Side-chain changes in a minibinder against a transglycosylase SLT domain-containing protein

The surface that the binder covers on this target, a transglycosylase SLT domain-containing protein from Gammaproteobacteria, is largely helical and nonpolar. It joins helices near both ends of the chain with a short internal helical stretch and neighboring loops. All structures and changes in binding described here come from computation, not from measurement.

Target sequence: MPADLLAALAYQESHWDPQAVSPTGVRGIMMLTQNTAESLGVNNRLNPATAIDGGARYLADRHQRLPDTLPEPDRTYLALASYNIGRGHVLDARKLARELGKDPDSWEDMKEVLPLKADKRYYPQTRYGYARGYEPVHYVQRIRNYQDVINAAIEWLPLENN

Starting binder, 64 residues in three helices: MSYFSSAKELAYHLVMYHEMSPEEKEKWREKVRRLKESGDLSGYTLEEKKILTVAVIQERIKRQ

In silico complex, binder last:
Amino acid sequence: MPADLLAALAYQESHWDPQAVSPTGVRGIMMLTQNTAESLGVNNRLNPATAIDGGARYLADRHQRLPDTLPEPDRTYLALASYNIGRGHVLDARKLARELGKDPDSWEDMKEVLPLKADKRYYPQTRYGYARGYEPVHYVQRIRNYQDVINAAIEWLPLENN
Amino acid sequence: MSYFSSAKELAYHLVMYHEMSPEEKEKWREKVRRLKESGDLSGYTLEEKKILTVAVIQERIKRQ
Repeated sequence: MPADLLAALAYQESHWDPQAVSPTGVRGIMMLTQNTAESLGVNNRLNPATAIDGGARYLADRHQRLPDTLPEPDRTYLALASYNIGRGHVLDARKLARELGKDPDSWEDMKEVLPLKADKRYYPQTRYGYARGYEPVHYVQRIRNYQDVINAAIEWLPLENN
Repeated sequence: MSYFSSAKELAYHLVMYHEMSPEEKEKWREKVRRLKESGDLSGYTLEEKKILTVAVIQERIKRQ
């Protein structure tokens, strides 16, 4: 996973505060749960270096579990959505997309479908039920915006311009 | 083309800058302003160039 993407994800999660803690017990710059951190071999979620590495591996796992037919960048956006609301709700939305004649491999189509997980006409028939599916849509858009800012600054600042 | 060799190195500098005092951040912001005007990096070490980069990042990202 690119460094600018991981930095953008960390900003979305914690604003780069290594001491971030939520009421639900997620902690550190990547806001990992204790169970997720343990599964990744992250022994201290508050250490920025190990947290960024653990969050990178978790995002890569979400990315790897998606079908091989998914193109970039859509695959990465769906992986980020999975990081946010869980894989099950994303898979539900991909199934809904197919049923509605939308493209489950298109992030643009999935932005329209994910919110249906909060729609009483649709969520009861899905395996994982209700979710605030508009949240991962906003989450991914914010990360894309942050990534653009970070990338532009990294590549714009003249490194050896003498 | 990045000064940063890894996501860990970038994150280290982002966190370090985030935790600087307002006074210390302002010293770095002044250096950024001078650099934008001169384009001259010759007076800065590699470590200072990394800090300048993350100072620019934080300035811009807060406007989002």

Binder helix 1 runs across target Ala3, Ile52 and Trp16, while helix 3 lies along target Tyr146 to Ile154. Each trial alters the template, meaning the best design so far. Changes come in pairs, so neither member can be judged alone. All changes are in the binder, and three-letter names denote target residues unless marked otherwise.

Trial 1 changes leucine 14 to tyrosine and threonine 53 to isoleucine, where the original side chains rest on Trp16 and Ile154, respectively. Association is predicted to be strongly disfavored relative to the template. No reliable bound arrangement emerges, perhaps because one or both sites lack room for a larger group.

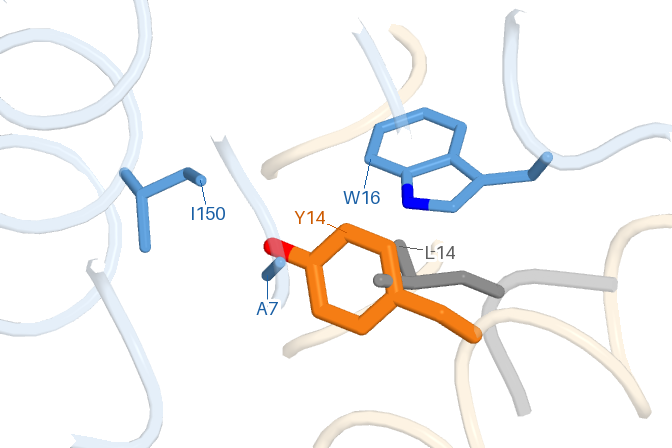
Leucine 14 to tyrosine near target Ala7, Trp16 and Ile150, with the old side chain gray, the new one orange and target residues blue. The close-ups each come from a single predicted structure, whose polar contacts are dashed; some don't hold up in repeat predictions, and the text doesn't count them.

Trial 2 changes glutamate 19 to leucine and glutamine 58 to asparagine. The glutamate grazes Pro18, and the glutamine has no lasting partner. The pair is predicted to make a better binder, which becomes the template. Leucine settles on Pro18 and asparagine brushes Trp16. Binder Val15 also reaches Ile29, and binder Lys8 forms a salt bridge with Asp53. A nonpolar side chain plausibly covers the proline ring better than a carboxylate does.

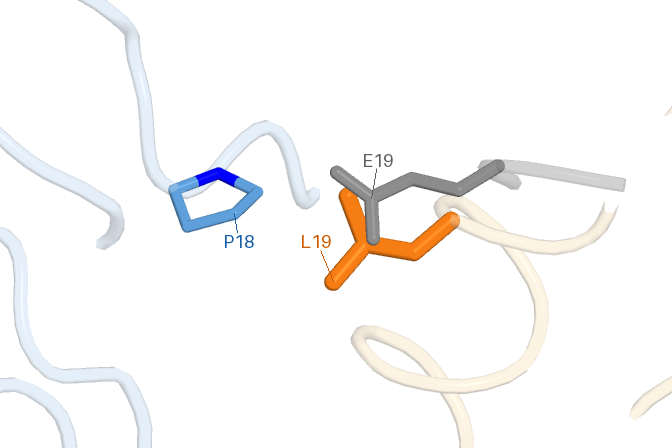
Glutamate 19 to leucine beside target Pro18.

Trial 3 changes leucine 19 to lysine and isoleucine 61 to phenylalanine. The leucine covers Pro18, and the isoleucine sits among Tyr11, Trp16, Tyr146, Val149 and Ile150. Predicted binding is severely impaired. Lysine leaves Pro18, while phenylalanine keeps the same neighbors. Uncovering the proline, or forcing a rigid ring into that cluster, could be responsible.

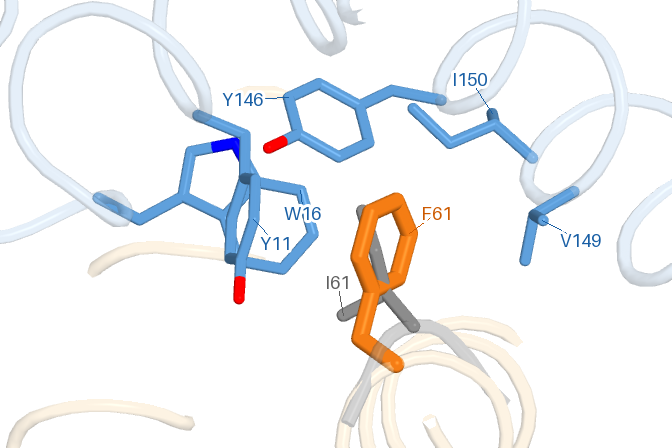
Isoleucine 61 to phenylalanine among target Tyr11, Trp16, Tyr146, Val149 and Ile150.

Trial 4 changes tyrosine 3 to phenylalanine and threonine 53 to phenylalanine. The tyrosine touches Leu157 and hydrogen-bonds to the Pro158 backbone, and the threonine meets Ile154. For predicted binding, the pair is highly detrimental. The complex cannot be modeled with confidence. The hydrogen-bonding hydroxyl at position 3 is gone, and a second failure with more bulk at 53 suggests limited space there.

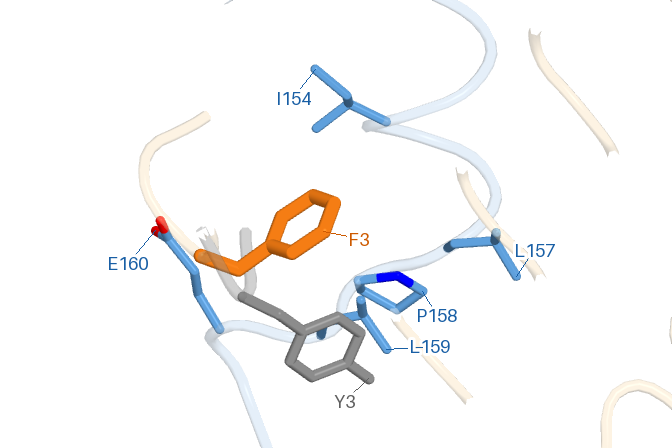
Tyrosine 3 to phenylalanine near target Leu157, Pro158 and Leu159.

Trial 5 changes leucine 41 to isoleucine and leucine 52 to glutamate. The first leucine lies against Leu157, which the second only skims. The computed outcome is a large loss of binding, with no dependable placement on the target. Charge at a nonpolar helix position may disturb the binder's own fold, although contacts cannot settle this.

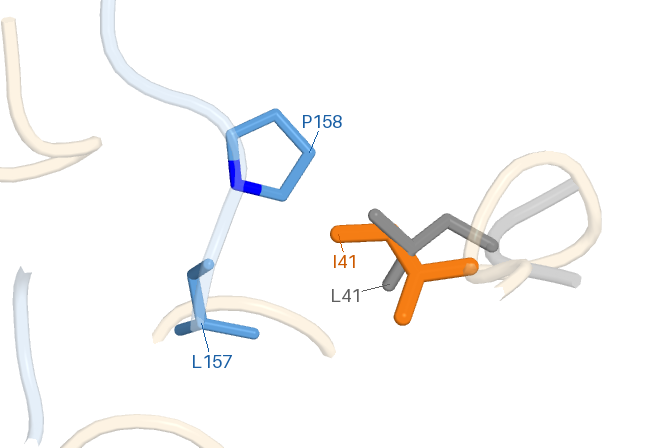
Leucine 41 to isoleucine near target Leu157 and Pro158.

Trial 6 changes serine 2 to asparagine and lysine 49 to arginine. The serine lightly touches Ile154, and the lysine grazes Leu157, Glu160 and Asn162. The binder shows essentially no change in predicted affinity, and the template stays. Asparagine rests on Ile154, while arginine only brushes Leu157. Both swaps preserve polarity and charge at the rim, which probably explains the tolerance.

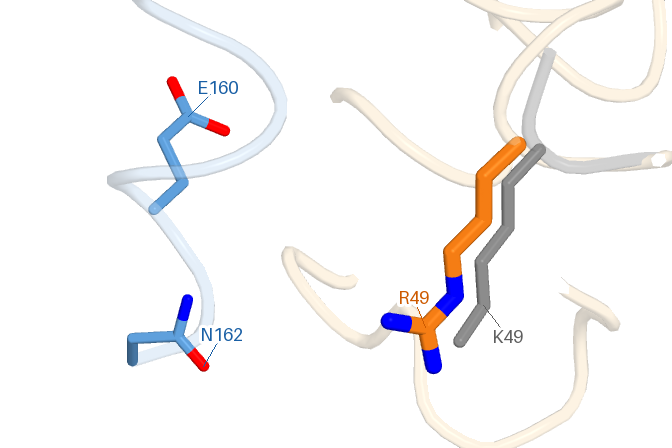
Lysine 49 to arginine near target Glu160 and Asn162.

Trial 7 changes alanine 11 to leucine and tyrosine 12 to tryptophan. The alanine contacts Leu6 and Ile52, and the tyrosine contacts Pro48, Ala49 and Ile52. Modeled association is favored over the template, and both changes are carried forward. Leucine adds Ala7 to its partners, whereas tryptophan keeps only Pro48. The leucine likely fills nonpolar space that a methyl group leaves empty.

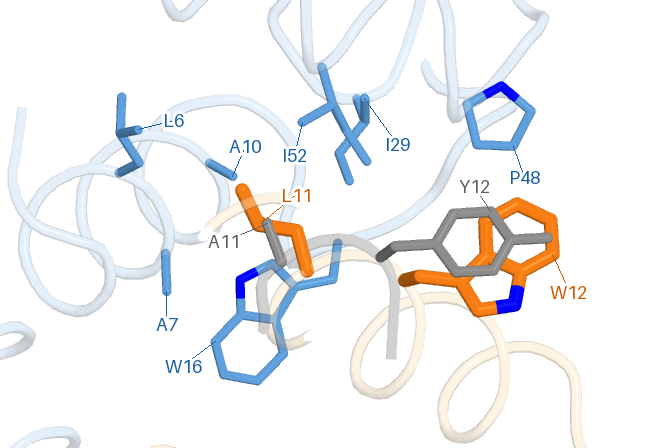
Alanine 11 to leucine and tyrosine 12 to tryptophan near target Leu6, Ala7, Pro48 and Ile52.

Trial 8 changes histidine 18 to serine and isoleucine 57 to valine. The histidine lies on Trp16 and Asp17, and the isoleucine on Trp16, Ile150 and Ala153. The pair is expected to leave a poorer binder. Serine hydrogen-bonds to the Trp16 backbone but gives up the packing, and valine keeps its partners with one carbon fewer. Thinner coverage around Trp16 is a reasonable explanation.

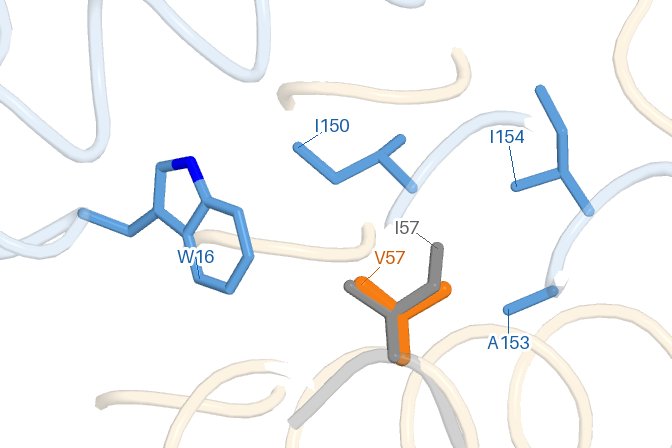
Isoleucine 57 to valine near target Trp16, Ile150 and Ala153.

Trial 9 changes tyrosine 3 to arginine and leucine 11 to tyrosine. Tyrosine 3 now only skims Leu157 and Pro158, while the leucine contacts Leu6, Ala7 and Ile52. The binder is greatly impaired in computed binding. Arginine gains a salt bridge with Glu160, but the new tyrosine misses Leu6, and binder Trp12 leaves Pro48. A large ring with a hydroxyl probably fits this aliphatic patch poorly.

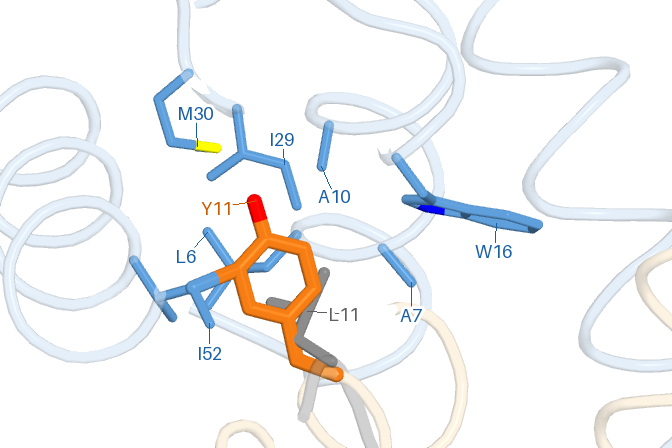
Leucine 11 to tyrosine near target Leu6, Ala7 and Ile52.

Trial 10 changes leucine 11 to valine and leucine 14 to valine. The former touches Leu6, Ala7 and Ile52, and the latter Trp16. The pair is detrimental to modeled binding. Both valines retain those partners, but a shorter side chain branched next to the backbone may fill the space less well and is less suited to a helix.

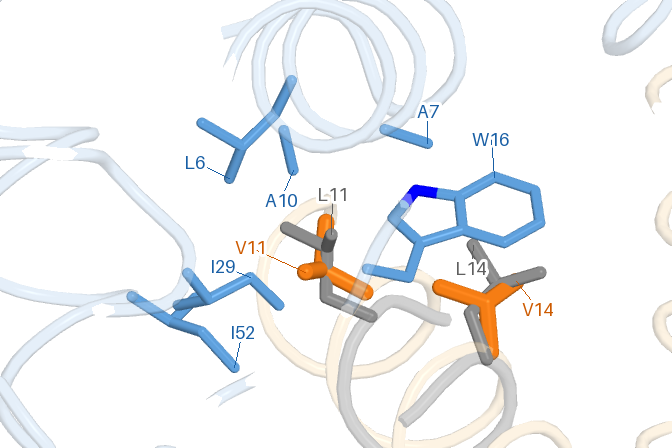
Leucine 11 to valine and leucine 14 to valine near target Leu6, Ala7, Trp16 and Ile52.

Trial 11 changes lysine 49 to aspartate and arginine 60 to lysine. Lysine 49 grazes Leu157, and the arginine lies on Trp156. The predicted outcome is a major loss of binding. Aspartate finds no stable partner, and the new lysine meets Ala153 instead of Trp156. Binder Lys8 also parts from Asp53, and binder Thr53 from Ile154. Losing the flat guanidinium group against the indole may matter, as may placing negative charge near the acidic target tail.

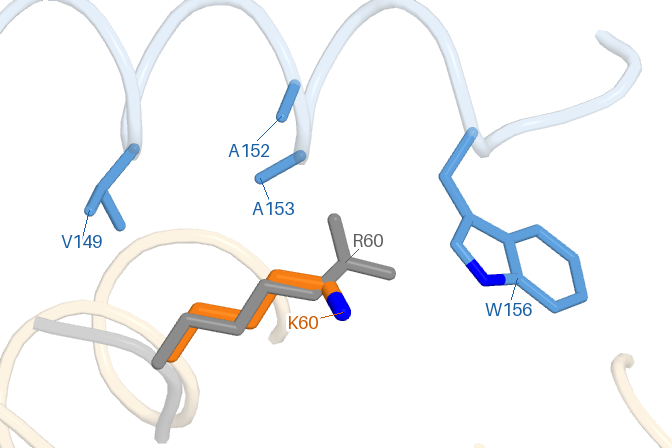
Arginine 60 to lysine near target Ala153 and Trp156.

Trial 12 changes valine 15 to leucine and leucine 35 to tyrosine. The valine nestles among Pro18, Ile29 and Pro48, and the leucine just reaches Leu157. Compared with the template, the binder shows a large loss of predicted affinity. Tyrosine picks up Trp156, but the new leucine loses Ile29 despite being longer. This recess may need the compact shape of valine.

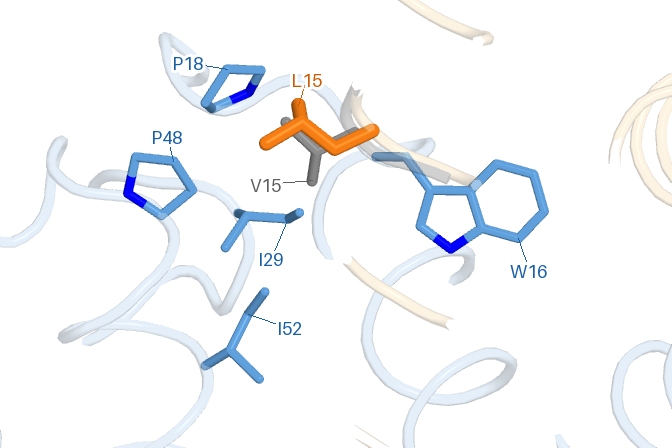
Valine 15 to leucine among target Pro18, Ile29 and Pro48.

Trial 13 changes leucine 10 to phenylalanine and leucine 14 to tyrosine. Leucine 10 bridges Ala3 and Ile154, and leucine 14 rests on Trp16. Computed association is strongly disfavored. Both rings reach Ala7, and phenylalanine trades Ile154 for Ile150. Binder His18 loses Trp16 and binder Thr53 loses Ile154, suggesting that the extra bulk displaces neighboring contacts.

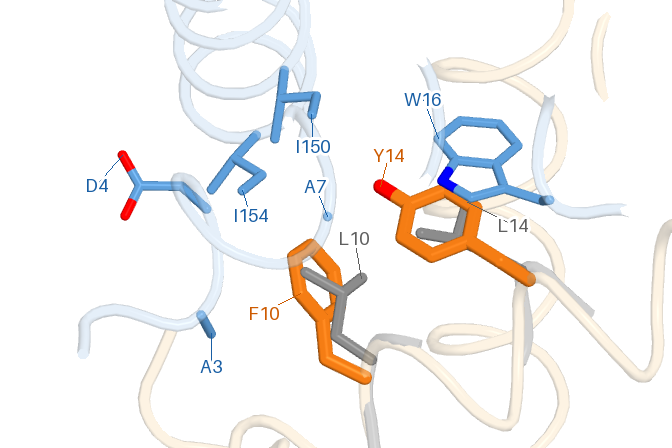
Leucine 10 to phenylalanine and leucine 14 to tyrosine near target Ala3, Ala7, Trp16 and Ile150.

Trial 14 changes histidine 18 to lysine and valine 56 to isoleucine. The histidine contacts Trp16 and Asp17, and the valine Trp156. The pair is predicted to leave binding about the same, and is not adopted. Lysine keeps both partners and hydrogen-bonds to the His15 backbone, while isoleucine moves to Leu157. Unlike serine, lysine appears long enough to replace the histidine's packing.

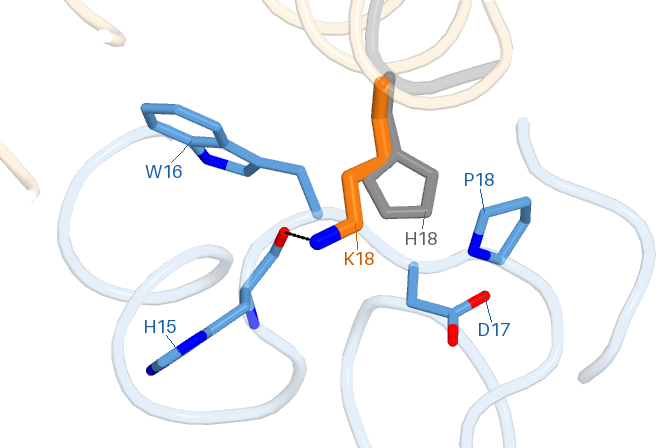
Histidine 18 to lysine near target His15, Trp16 and Asp17.

Trial 15 changes valine 32 to tyrosine and leucine 41 to tryptophan. The valine has no persistent target contact, and the leucine skims Leu157. The binder is effectively unchanged in predicted binding, so the template remains. Tryptophan lies on Leu157 and Asn161, and tyrosine brushes Leu157. These and other gains near the target's tail may be offset by binder Lys8 leaving Asp53 and binder Trp12 leaving Pro48.

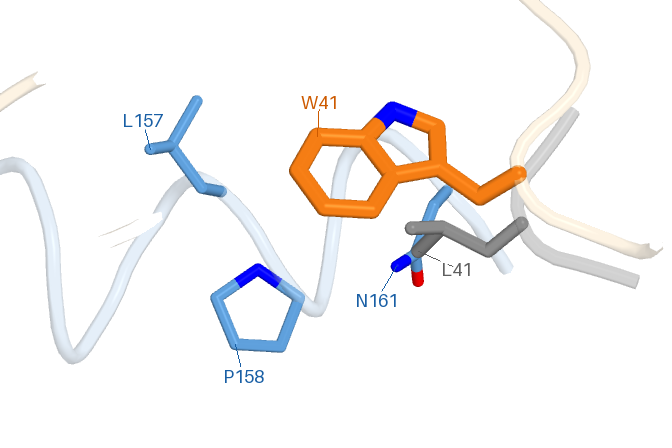
Leucine 41 to tryptophan near target Leu157 and Asn161.

Trial 16 changes alanine 7 to isoleucine and glutamine 64 to leucine. The alanine faces Ala3, and the glutamine touches Tyr146 and Val149. For computed binding, the pair is strongly detrimental. Isoleucine adds Leu6 and leucine adds Asn145, while binder Lys8 and Trp12 again lose their partners. Bulk at position 7 may push helix 1 away, but those same losses were tolerated in trial 15, so the explanation is incomplete.

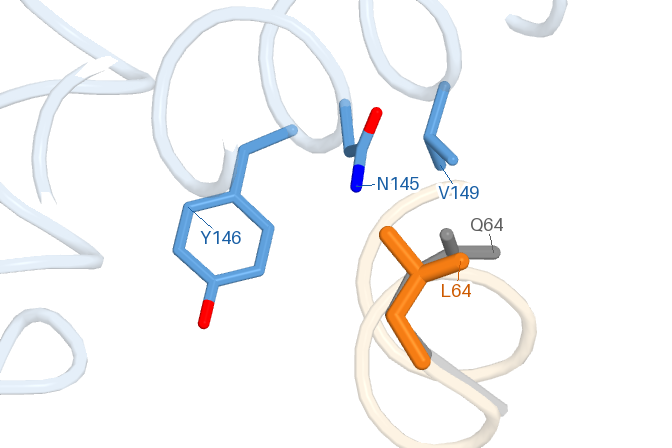
Glutamine 64 to leucine near target Asn145, Tyr146 and Val149.

Trial 17 changes tyrosine 3 to tryptophan and leucine 11 to isoleucine. The tyrosine grazes Leu157 and Pro158, and the leucine contacts Leu6, Ala7 and Ile52. The modeled outcome is a loss of binding. Tryptophan spreads over Leu157, Pro158 and Leu159, and isoleucine keeps the leucine's partners. The contacts do not explain the decline, although the valine variant also hints that early branching suits position 11 poorly.

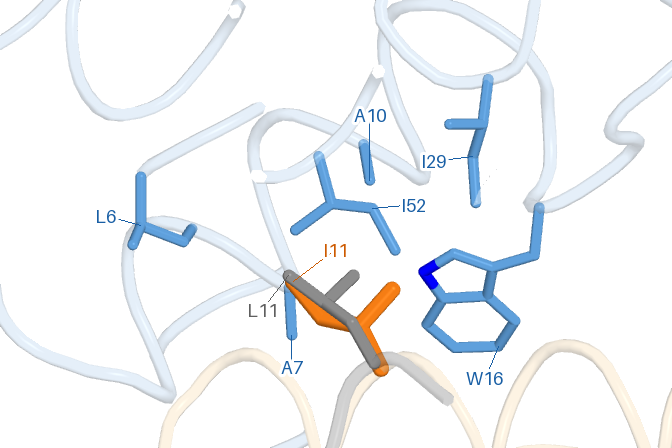
Leucine 11 to isoleucine near target Leu6, Ala7 and Ile52.

Trial 18 changes leucine 14 to isoleucine and glutamine 64 to histidine. The leucine lies on Trp16, and the glutamine on Tyr146 and Val149. The binder shows a loss of predicted affinity. Both replacements keep their partners, but binder Trp12 leaves Pro48 and binder Val15 leaves Pro18. A different shape at position 14 may shift the adjacent part of helix 1.

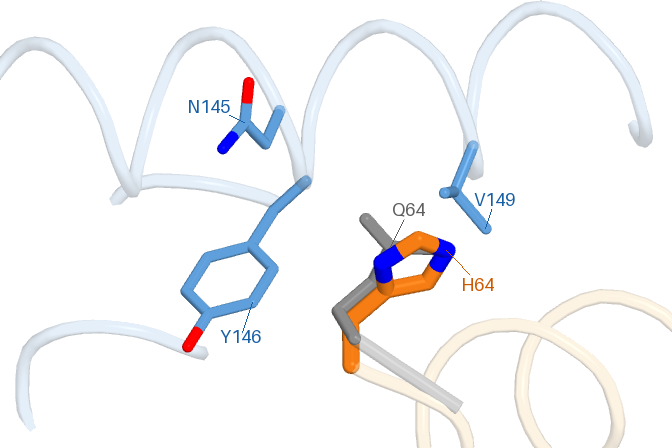
Glutamine 64 to histidine near target Tyr146 and Val149.

The best design is the template from trial 7, with binder Leu11, Trp12, Leu19 and Asn58. Its interface is modeled with confidence, and it is predicted to bind far better than the starting design.

Final binder: MSYFSSAKELLWHLVMYHLMSPEEKEKWREKVRRLKESGDLSGYTLEEKKILTVAVINERIKRQ

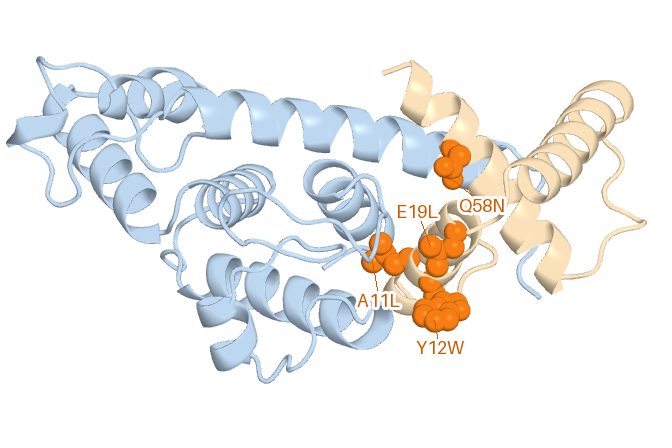
The whole final complex, with the target pale blue, the binder pale orange and side chains that differ from the start as orange spheres.

Within the limits of paired changes, the predictions favor closely fitted nonpolar side chains around target Trp16 and its neighboring patches. On binder helix 1, they favor leucine at 11 against Leu6, Ala7 and Ile52, leucine at 14 against Trp16, compact valine at 15 between Pro18, Ile29 and Pro48, and leucine at 19 over Pro18. Position 18 appears to need the reach of histidine or lysine. On helix 3, they favor threonine at 53 against Ile154, isoleucines at 57 and 61 against Trp16 and Ile150, and arginine at 60 against Trp156.

The predictions argue against aromatic rings at binder positions 10, 11, 14 and 61, extra bulk at 7, 15 and 53, valine or isoleucine at 11 and 14, and acidic residues at 49 and 52. Added contacts with the target's tail bring no net predicted gain in these pairs, so fit at the central patches appears to matter more than wider coverage.